Designing a minibinder against a DNA ligase BRCT domain

Our target is the BRCT domain of DNA ligase from Leptospira borgpetersenii serovar Hardjo-bovis, and our binder is a 90-residue miniprotein.

Target sequence: SDQQPFAGQSWCVTGSFENFQPRDKAMDLVVYYGGRKVSAVSSKTTHLLAGPGAGSKLEKANELGIVVYNEKQFLDLLKSLKINFKNTI

Starting binder: SLISFEEFKRRLYRKLVRRAKRLAKKIKNPYAIKTLFDLAQTVLEVPSPDDLIVDDDDIQGLTKEEKRVVRRFARRAKRRMRRFLRRNRQ

Here is the predicted structure of the unmutated complex.
């Protein structure tokens, strides 16, 4: 499908990742599939992709009730959307 | 007349880009330079100066001096946004 599954979503990323080195590659997928990359956690942020460890961005996302994904959850999401990122980036 | 916070952020963004270019003449690390430009872009995106956050994970690969430069850059941007909001009420 050529649909835009991330349309209307604004994603921020923090931490490090096994499958996304550099981590911006994860946000490149979000943008490619219709979403927006944002560099801050704010009232304009809908989703946070968080690697291991605590940080101010994760704490703020929890305070604002922003949807938080870890790497496994993000990979599962990509799989459910039939996105094969290893061959498309 | 008063300008909007959004127009103020566009003007601040242009000033921050000029400053990042000056710093780029002194800093050889392209990751540090990218971080400065990303911070300038973030100013356009945030509804509040309190949203301009530099986490340790964002700058983990930088030297101590480069981290100091990046953090000072962010602090100065936040300060200017806060001063505008105090003086001009949104």

The site is polar and largely basic. The target's R23, K37, K44, K57 and K60 supply positive charge, with its D24 as the acidic exception. Small residues around target G15, S39 and G55 leave backbone available for hydrogen bonding. The binder meets this surface with its second helix and the acidic loop that follows.

All the structures and binding effects we discuss are computed, not measured. Each mutant is built on, and compared with, the best design so far, which we call the incumbent. Residues belong to the binder unless identified as the target's.

Will the target be bound less tightly after D51H+D55T? Yes, far less tightly, according to the prediction. In the starting loop, D51 rests against target S42 and forms a salt bridge with target K60, while D55 hydrogen-bonds to the backbone of target S56 and K57. With both carboxylates gone, the binder cannot be placed reliably, and this pair alone cannot tell us which loss matters. We keep the starting design.

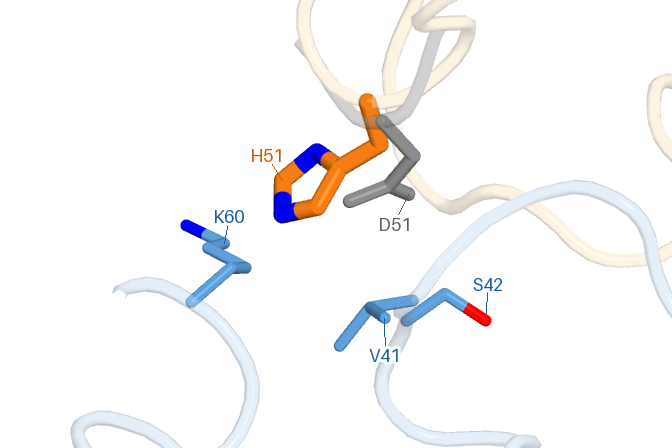
D51H beside target V41, S42 and K60, with the old side chain in gray, the new one in orange and target residues in blue. Here and below, any dashes link polar atoms that lie close in one sampled model; the text goes by what most predictions agree on, which may be fewer bonds.

Does T42A make this a better or a worse binder? A far better one, as modelled. Either residue sits in the second helix against target S39, but the surroundings shift. Y31 now touches target P22, and K34 and D38 draw close to target D24, while P47 and D51 ease away from target S42 and D50 loses its backbone hydrogen bond to target K60. Alanine is smaller and more comfortable in a helix than threonine, so it plausibly lets the helix seat better. This mutant becomes the incumbent.

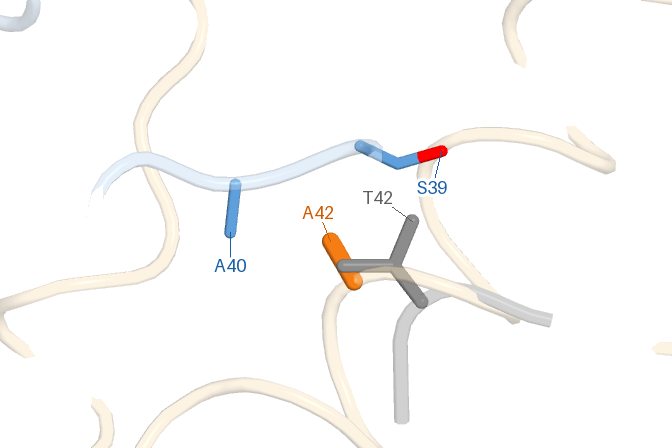
T42A with target S39 and A40.

Is I53N likely to hurt the interaction? Yes, it is predicted to hurt badly. The loop's I53 lies against target S56 and K57. Asparagine still touches the serine and makes a backbone hydrogen bond to the lysine, but no longer packs against it. Farther off, Q41 leaves target S39 and E45 loses its bond to the backbone of target A40. A nonpolar side chain along the lysine's carbon stem may help hold the whole binder in position, so isoleucine stays.

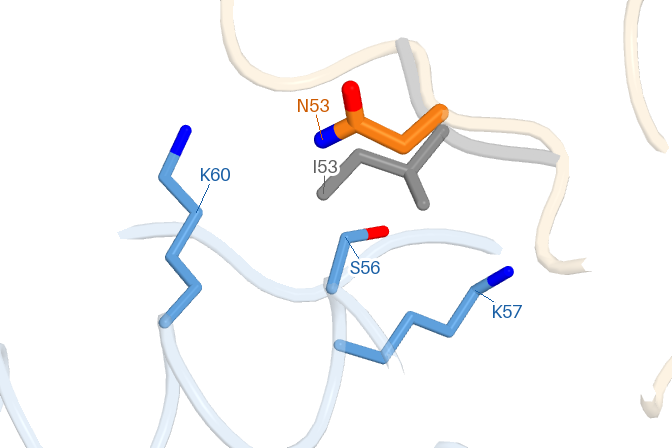
I53N with target S56, K57 and K60.

How does E45V compare with the incumbent in affinity? Its computed affinity falls far short. From the second helix, E45 lies against target V38 and S39 and hydrogen-bonds to the backbone of target S39 and A40. Valine only grazes the surface, and Q41 loses touch with target S39 as well. The position seems to need glutamate's reach and its hydrogen-bond acceptors, and valine offers neither. We keep E45.

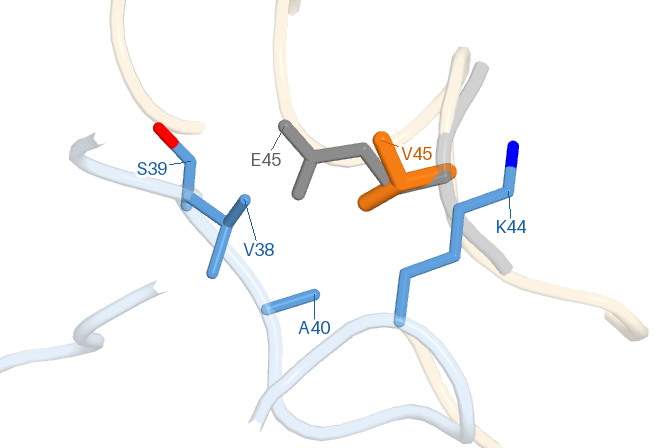
E45V with target V38, S39, A40 and K44.

Judge D57Y: does binding drop? Yes, predicted binding drops steeply. D57 hovers in the loop, just brushing the target, whereas tyrosine settles against target T14, G15, A54 and G55. That added contact does not explain the result. Perhaps a bulky ring shields polar backbone from water without giving enough in return. The incumbent stands.

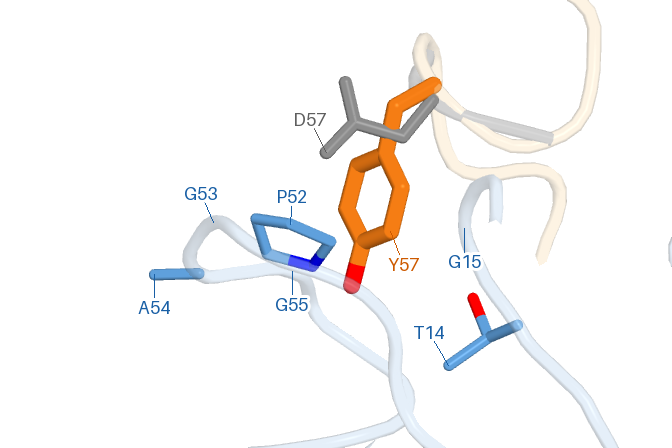
D57Y with target T14, G15 and the stretch from P52 to G55.

Does V17T+Q41I hold onto the target as well as before? No, it is expected to hold on less well. Position 17, in the first helix, has no lasting contact with the target as either residue, and position 41, in the second, touches target S39 either way. The contacts leave the loss unexplained. Threonine might unsettle the fold, or isoleucine might suit a polar neighbor poorly, but we cannot separate the two. Neither is kept.

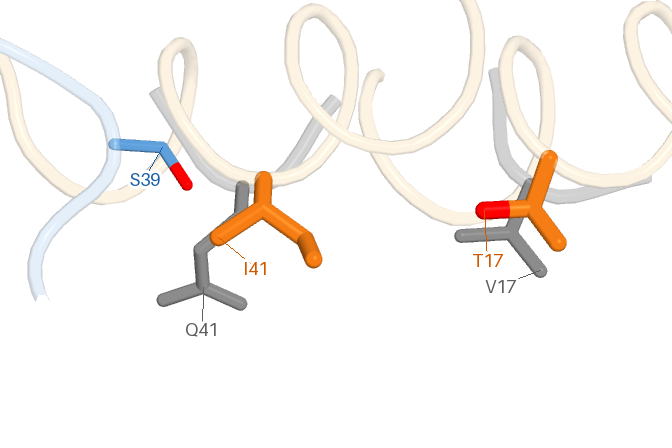
Q41I and V17T, with target S39.

Will the target be bound less tightly after D55T alone? Yes, the prediction is much weaker binding. D55 nestles against target G55, S56 and K57 and bonds to the backbone of the last two. This looks like a carboxylate capping the start of a helix, where backbone NH groups lack partners. Neutral, branched threonine is a poor substitute, and no dependable bound arrangement emerges. So this mutation is damaging even without D51H, and we retain aspartate.

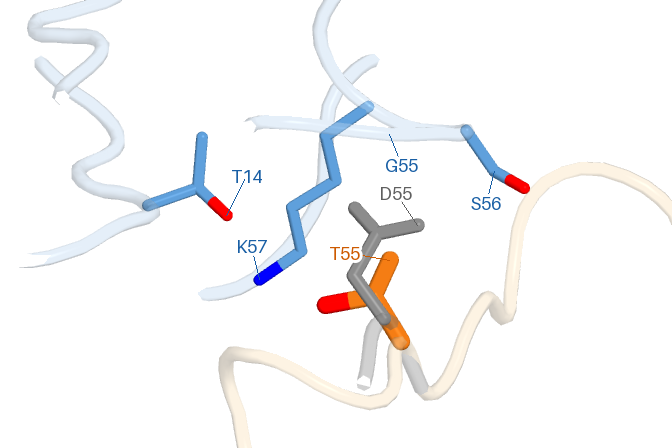
D55T with target T14, G55, S56 and K57.

Would you call E45W+D58L a better or a worse binder? A far worse one, by computation. We have seen E45 grip the target's backbone. In the loop, D58 hydrogen-bonds to target T14 and the backbone of target G15, contacts target R23, and forms a salt bridge with target K57. Two hydrophobic side chains cannot reproduce those polar bonds, and the complex becomes too uncertain to describe. Without dividing the blame, we discard both.

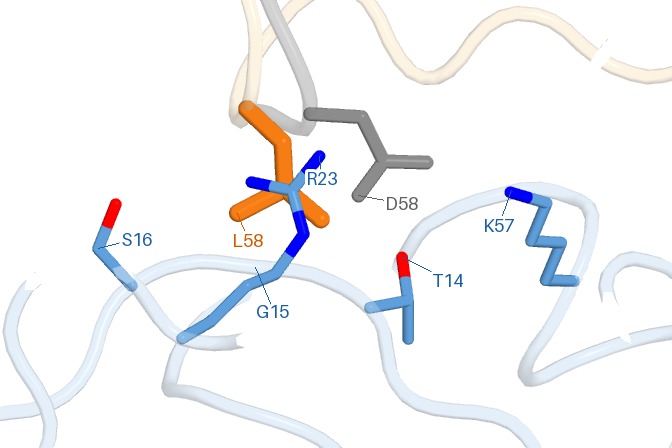
D58L, with the mutant laid onto the earlier design's pose, beside target T14, G15, S16, R23 and K57.

Is D51Q+D58E likely to harm the interaction? Yes, the predicted harm is large. Q51 still touches target K60 but gives up the salt bridge. E58 preserves the hydrogen bond to target T14 and the salt bridge to target K57, yet loses the bond to the backbone of target G15 and the one from its own backbone to target R23. An extra methylene may be too much for this close fit, although the mutation at 51 could contribute. Both aspartates stay.

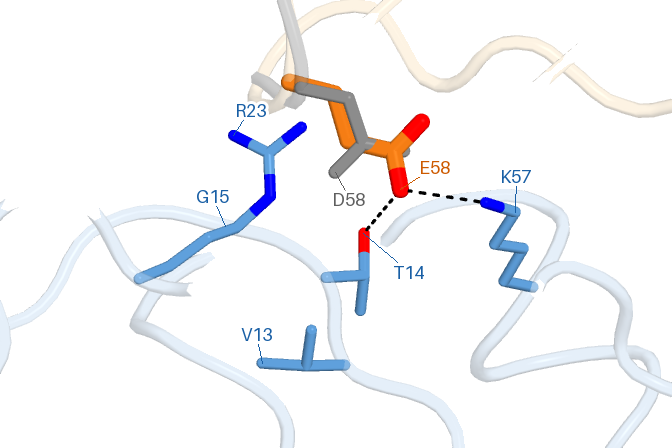
D58E with target V13, T14, G15, R23 and K57.

Where does D55S stand against the incumbent in affinity? It falls short in the prediction. Serine touches only target K57 and makes neither of aspartate's bonds to the target backbone. Nearby, I53 slides from target K57 toward target K60. The penalty is milder than with threonine, perhaps because an unbranched side chain fits more easily, but neither hydroxyl replaces the carboxylate. We keep D55.

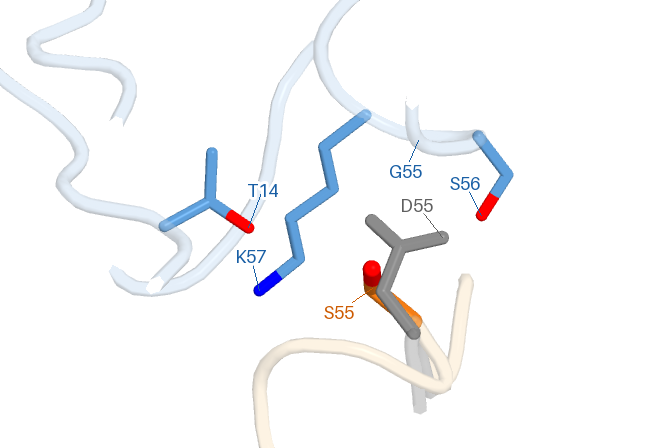
D55S with target T14, G55, S56 and K57.

Consider D51S: does binding drop? No, computed binding holds steady. The salt bridge to target K60 disappears, and serine scarcely reaches that lysine. Exposed salt bridges often earn little because water serves both charges well, and that may be the case here. With no clear gain, the incumbent remains.

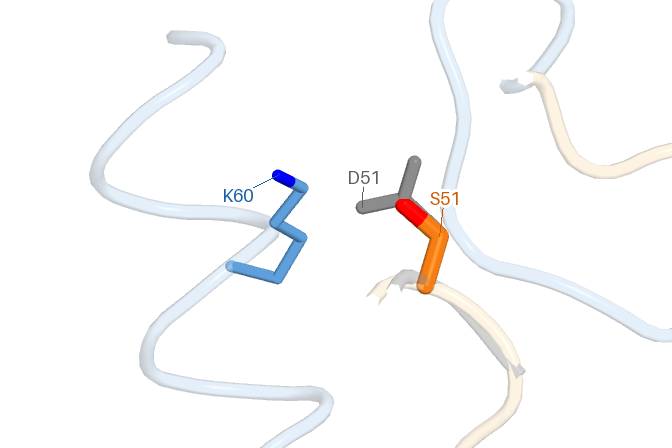
D51S with target K60.

Does the L2S mutant still hold the target as well as before? Yes, about as well, as modelled. Position 2 lies in the loop at the binder's amino terminus, and neither side chain makes a sustained contact with the target. A hydrogen bond appears elsewhere, between Q60 and target S16, without evident benefit. We leave L2 in place.

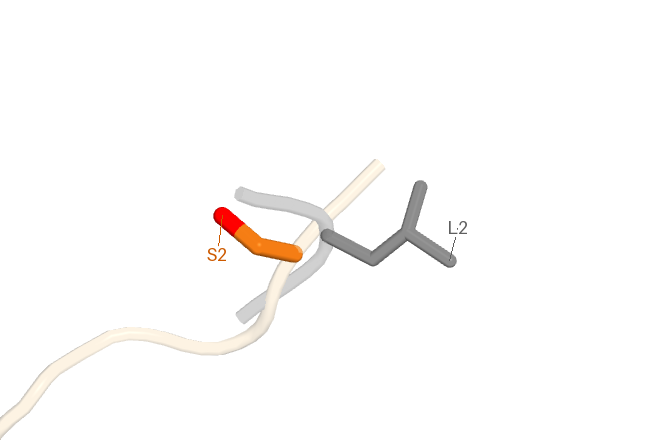
L2S, with no target residue near enough to be drawn.

Will the target be bound less tightly after D38H+Q41R? Yes, predicted binding is far weaker. Both positions are in the second helix. D38 forms a salt bridge with target K37, despite lying near the like-charged target D24, and Q41 touches target S39. The mutant has no trustworthy placement. Removing an acid and adding a base opposite a basic surface is a plausible cause, though neither mutation is isolated here. We take neither forward.

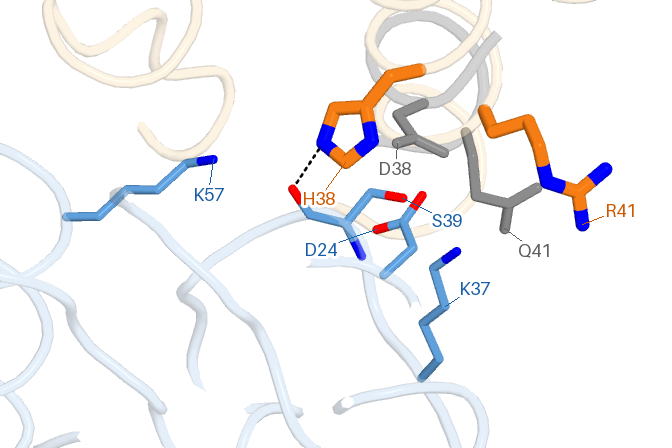
D38H+Q41R with target D24, K37, S39 and K57.

Does D38R give us a better or a worse binder? A much worse one, the prediction says. Arginine might in principle pair with target D24, but it only skims target S39. The salt bridge to target K37 is gone, and Y31 and K34 no longer rest against target P22 and D24, respectively. The site's positive charges probably count for more here than its lone acid. The incumbent is unchanged.

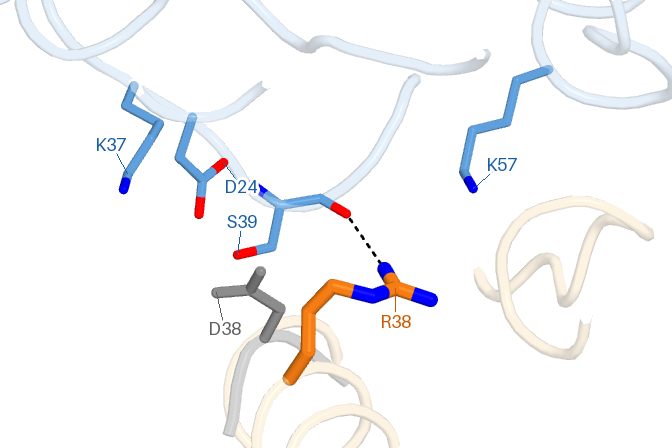
D38R with target D24, K37, S39 and K57.

Is D51L+D57S likely to hurt the interaction? No, it is predicted to help. L51 trades the salt bridge for packing against target S42 and K60, while S57 hydrogen-bonds to the backbone of target G53, which aspartate hardly touched. Leucine may suit the lysine's hydrocarbon stem, and a small hydroxyl may suit exposed backbone. Either or both could account for the gain, and the two loop mutations enter the incumbent together.

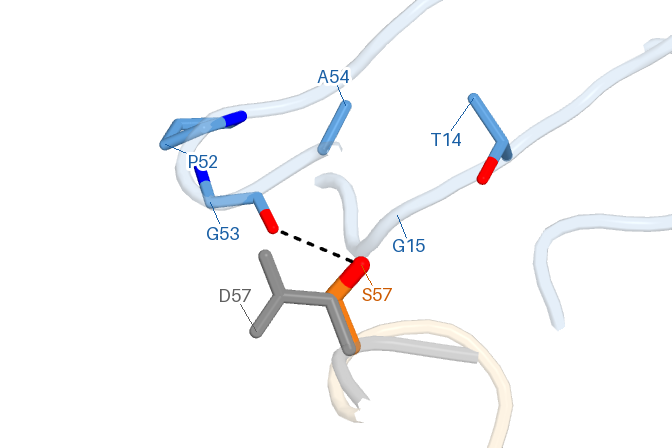
D57S with target T14, G15, P52, G53 and A54.

How does E45R compare in affinity with this incumbent? It is computed to fall far below it. Glutamate's side chain can accept hydrogen bonds from the backbone of target S39 and A40, whereas arginine's is a donor and brings positive charge to an already basic site. No reliable complex is obtained. Read alongside valine, this suggests that length alone is insufficient and the carboxylate matters. E45 stays.

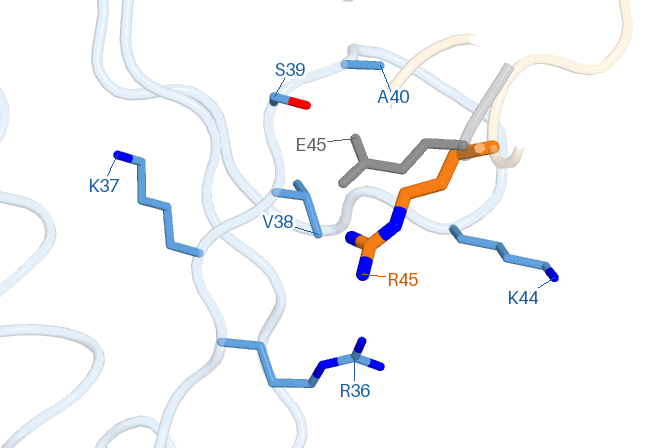
E45R with target R36 through A40 and target K44.

Judge P47E: does binding drop? No, predicted binding climbs. Proline, in the loop just past the second helix, makes only glancing contact with target S42. Glutamate reaches target S43, lies against it, and hydrogen-bonds to both its side chain and its backbone. A nearly idle position appears to become another polar anchor, and we carry P47E into the incumbent.

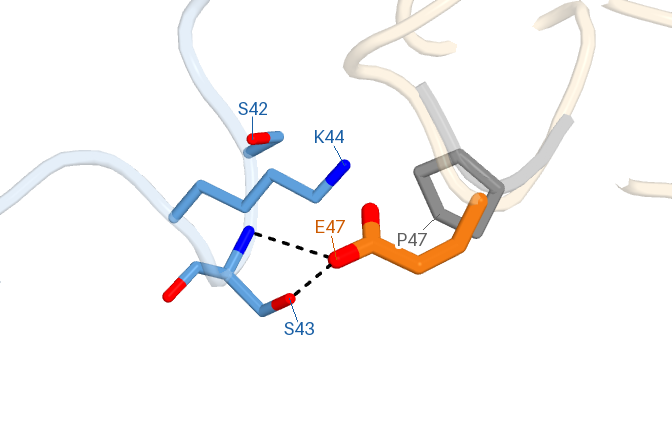
P47E with target S42, S43 and K44.

Does D38W hold onto the target as well as before? No, it holds on less well in the model. Tryptophan lies against target S39 and K57 and hydrogen-bonds to the backbone of that serine, and I53 gains a backbone bond to target K57. However, the salt bridge to target K37 is lost, and D58 no longer packs against target R23. The new contacts seem to repay only part of the cost, so we keep D38.

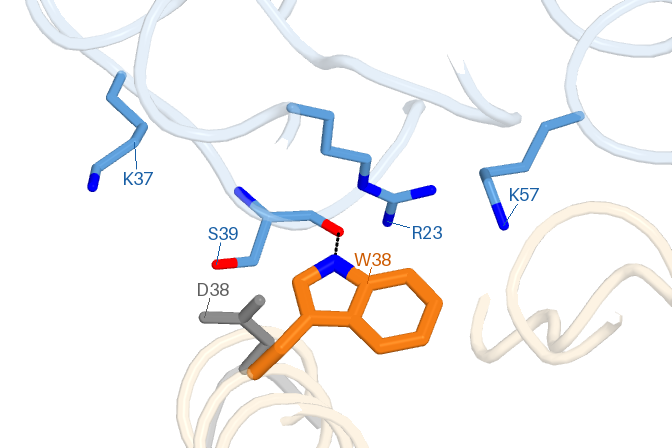
D38W with target R23, K37, S39 and K57.

Will the target be bound less tightly after V46H? Yes, far less tightly, by prediction. V46, at the start of the loop, only brushes target A40 and S42. Histidine presses against target A40, but both neighbors suffer: E45 loses its backbone hydrogen bond to target S42, and E47 loses its packing against target S43 and its bond to that residue's backbone. The larger ring probably nudges this segment out of position. Valine stays.

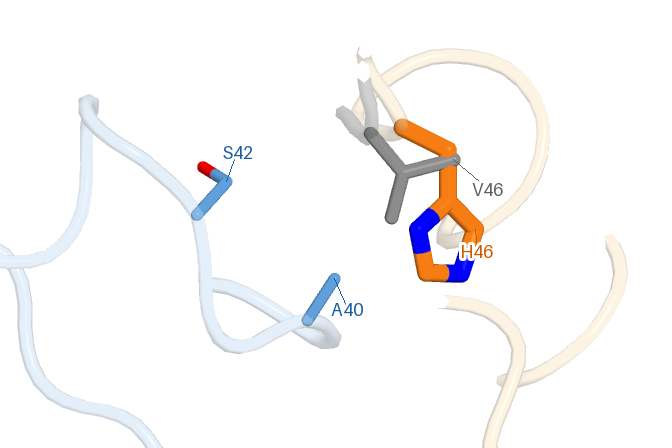
V46H with target A40 and S42.

The best design overall carries T42A+P47E+D51L+D57S. It is predicted to bind far better than the start, and its interface is modelled with confidence.

Final binder: SLISFEEFKRRLYRKLVRRAKRLAKKIKNPYAIKTLFDLAQAVLEVESPDLLIVDDSDIQGLTKEEKRVVRRFARRAKRRMRRFLRRNRQ

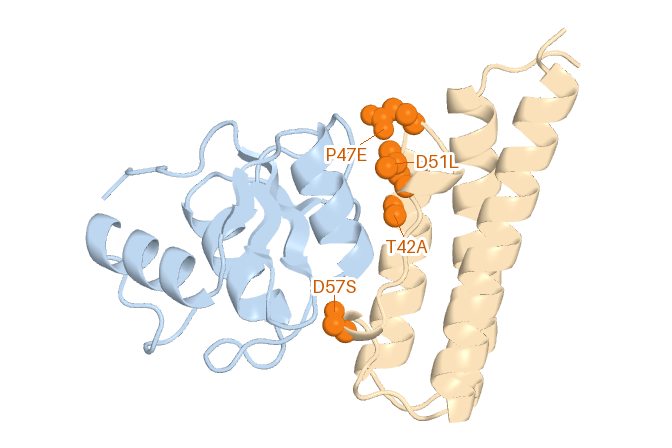
The whole final complex, with the target in pale blue, the binder in pale orange and the side chains that differ from the start as orange spheres.

What, then, does this target want from a binder? Above all, the predictions favor carboxylates placed where they can hydrogen-bond to its backbone: E45 at target S39 and A40, E47 at target S43, D55 at target S56 and K57, and D58 at target G15, although D58 is only ever changed alongside another residue. They also favor aspartate at 38, opposite target K37. Not every acid is needed, since the salt bridge from 51 can go at no apparent cost.

Between these anchors, the predictions favor a compact fit: alanine at 42 against target S39, valine at 46, and nonpolar isoleucine at 53 along target K57, with leucine at 51 and serine at 57 supported as a pair. They argue against positive charge at 38 or 45, bulky rings at 38, 46 or 57, and neutral substitutes for the anchoring acids. On this surface, extra contact is not expected to help when it costs a well-placed polar bond.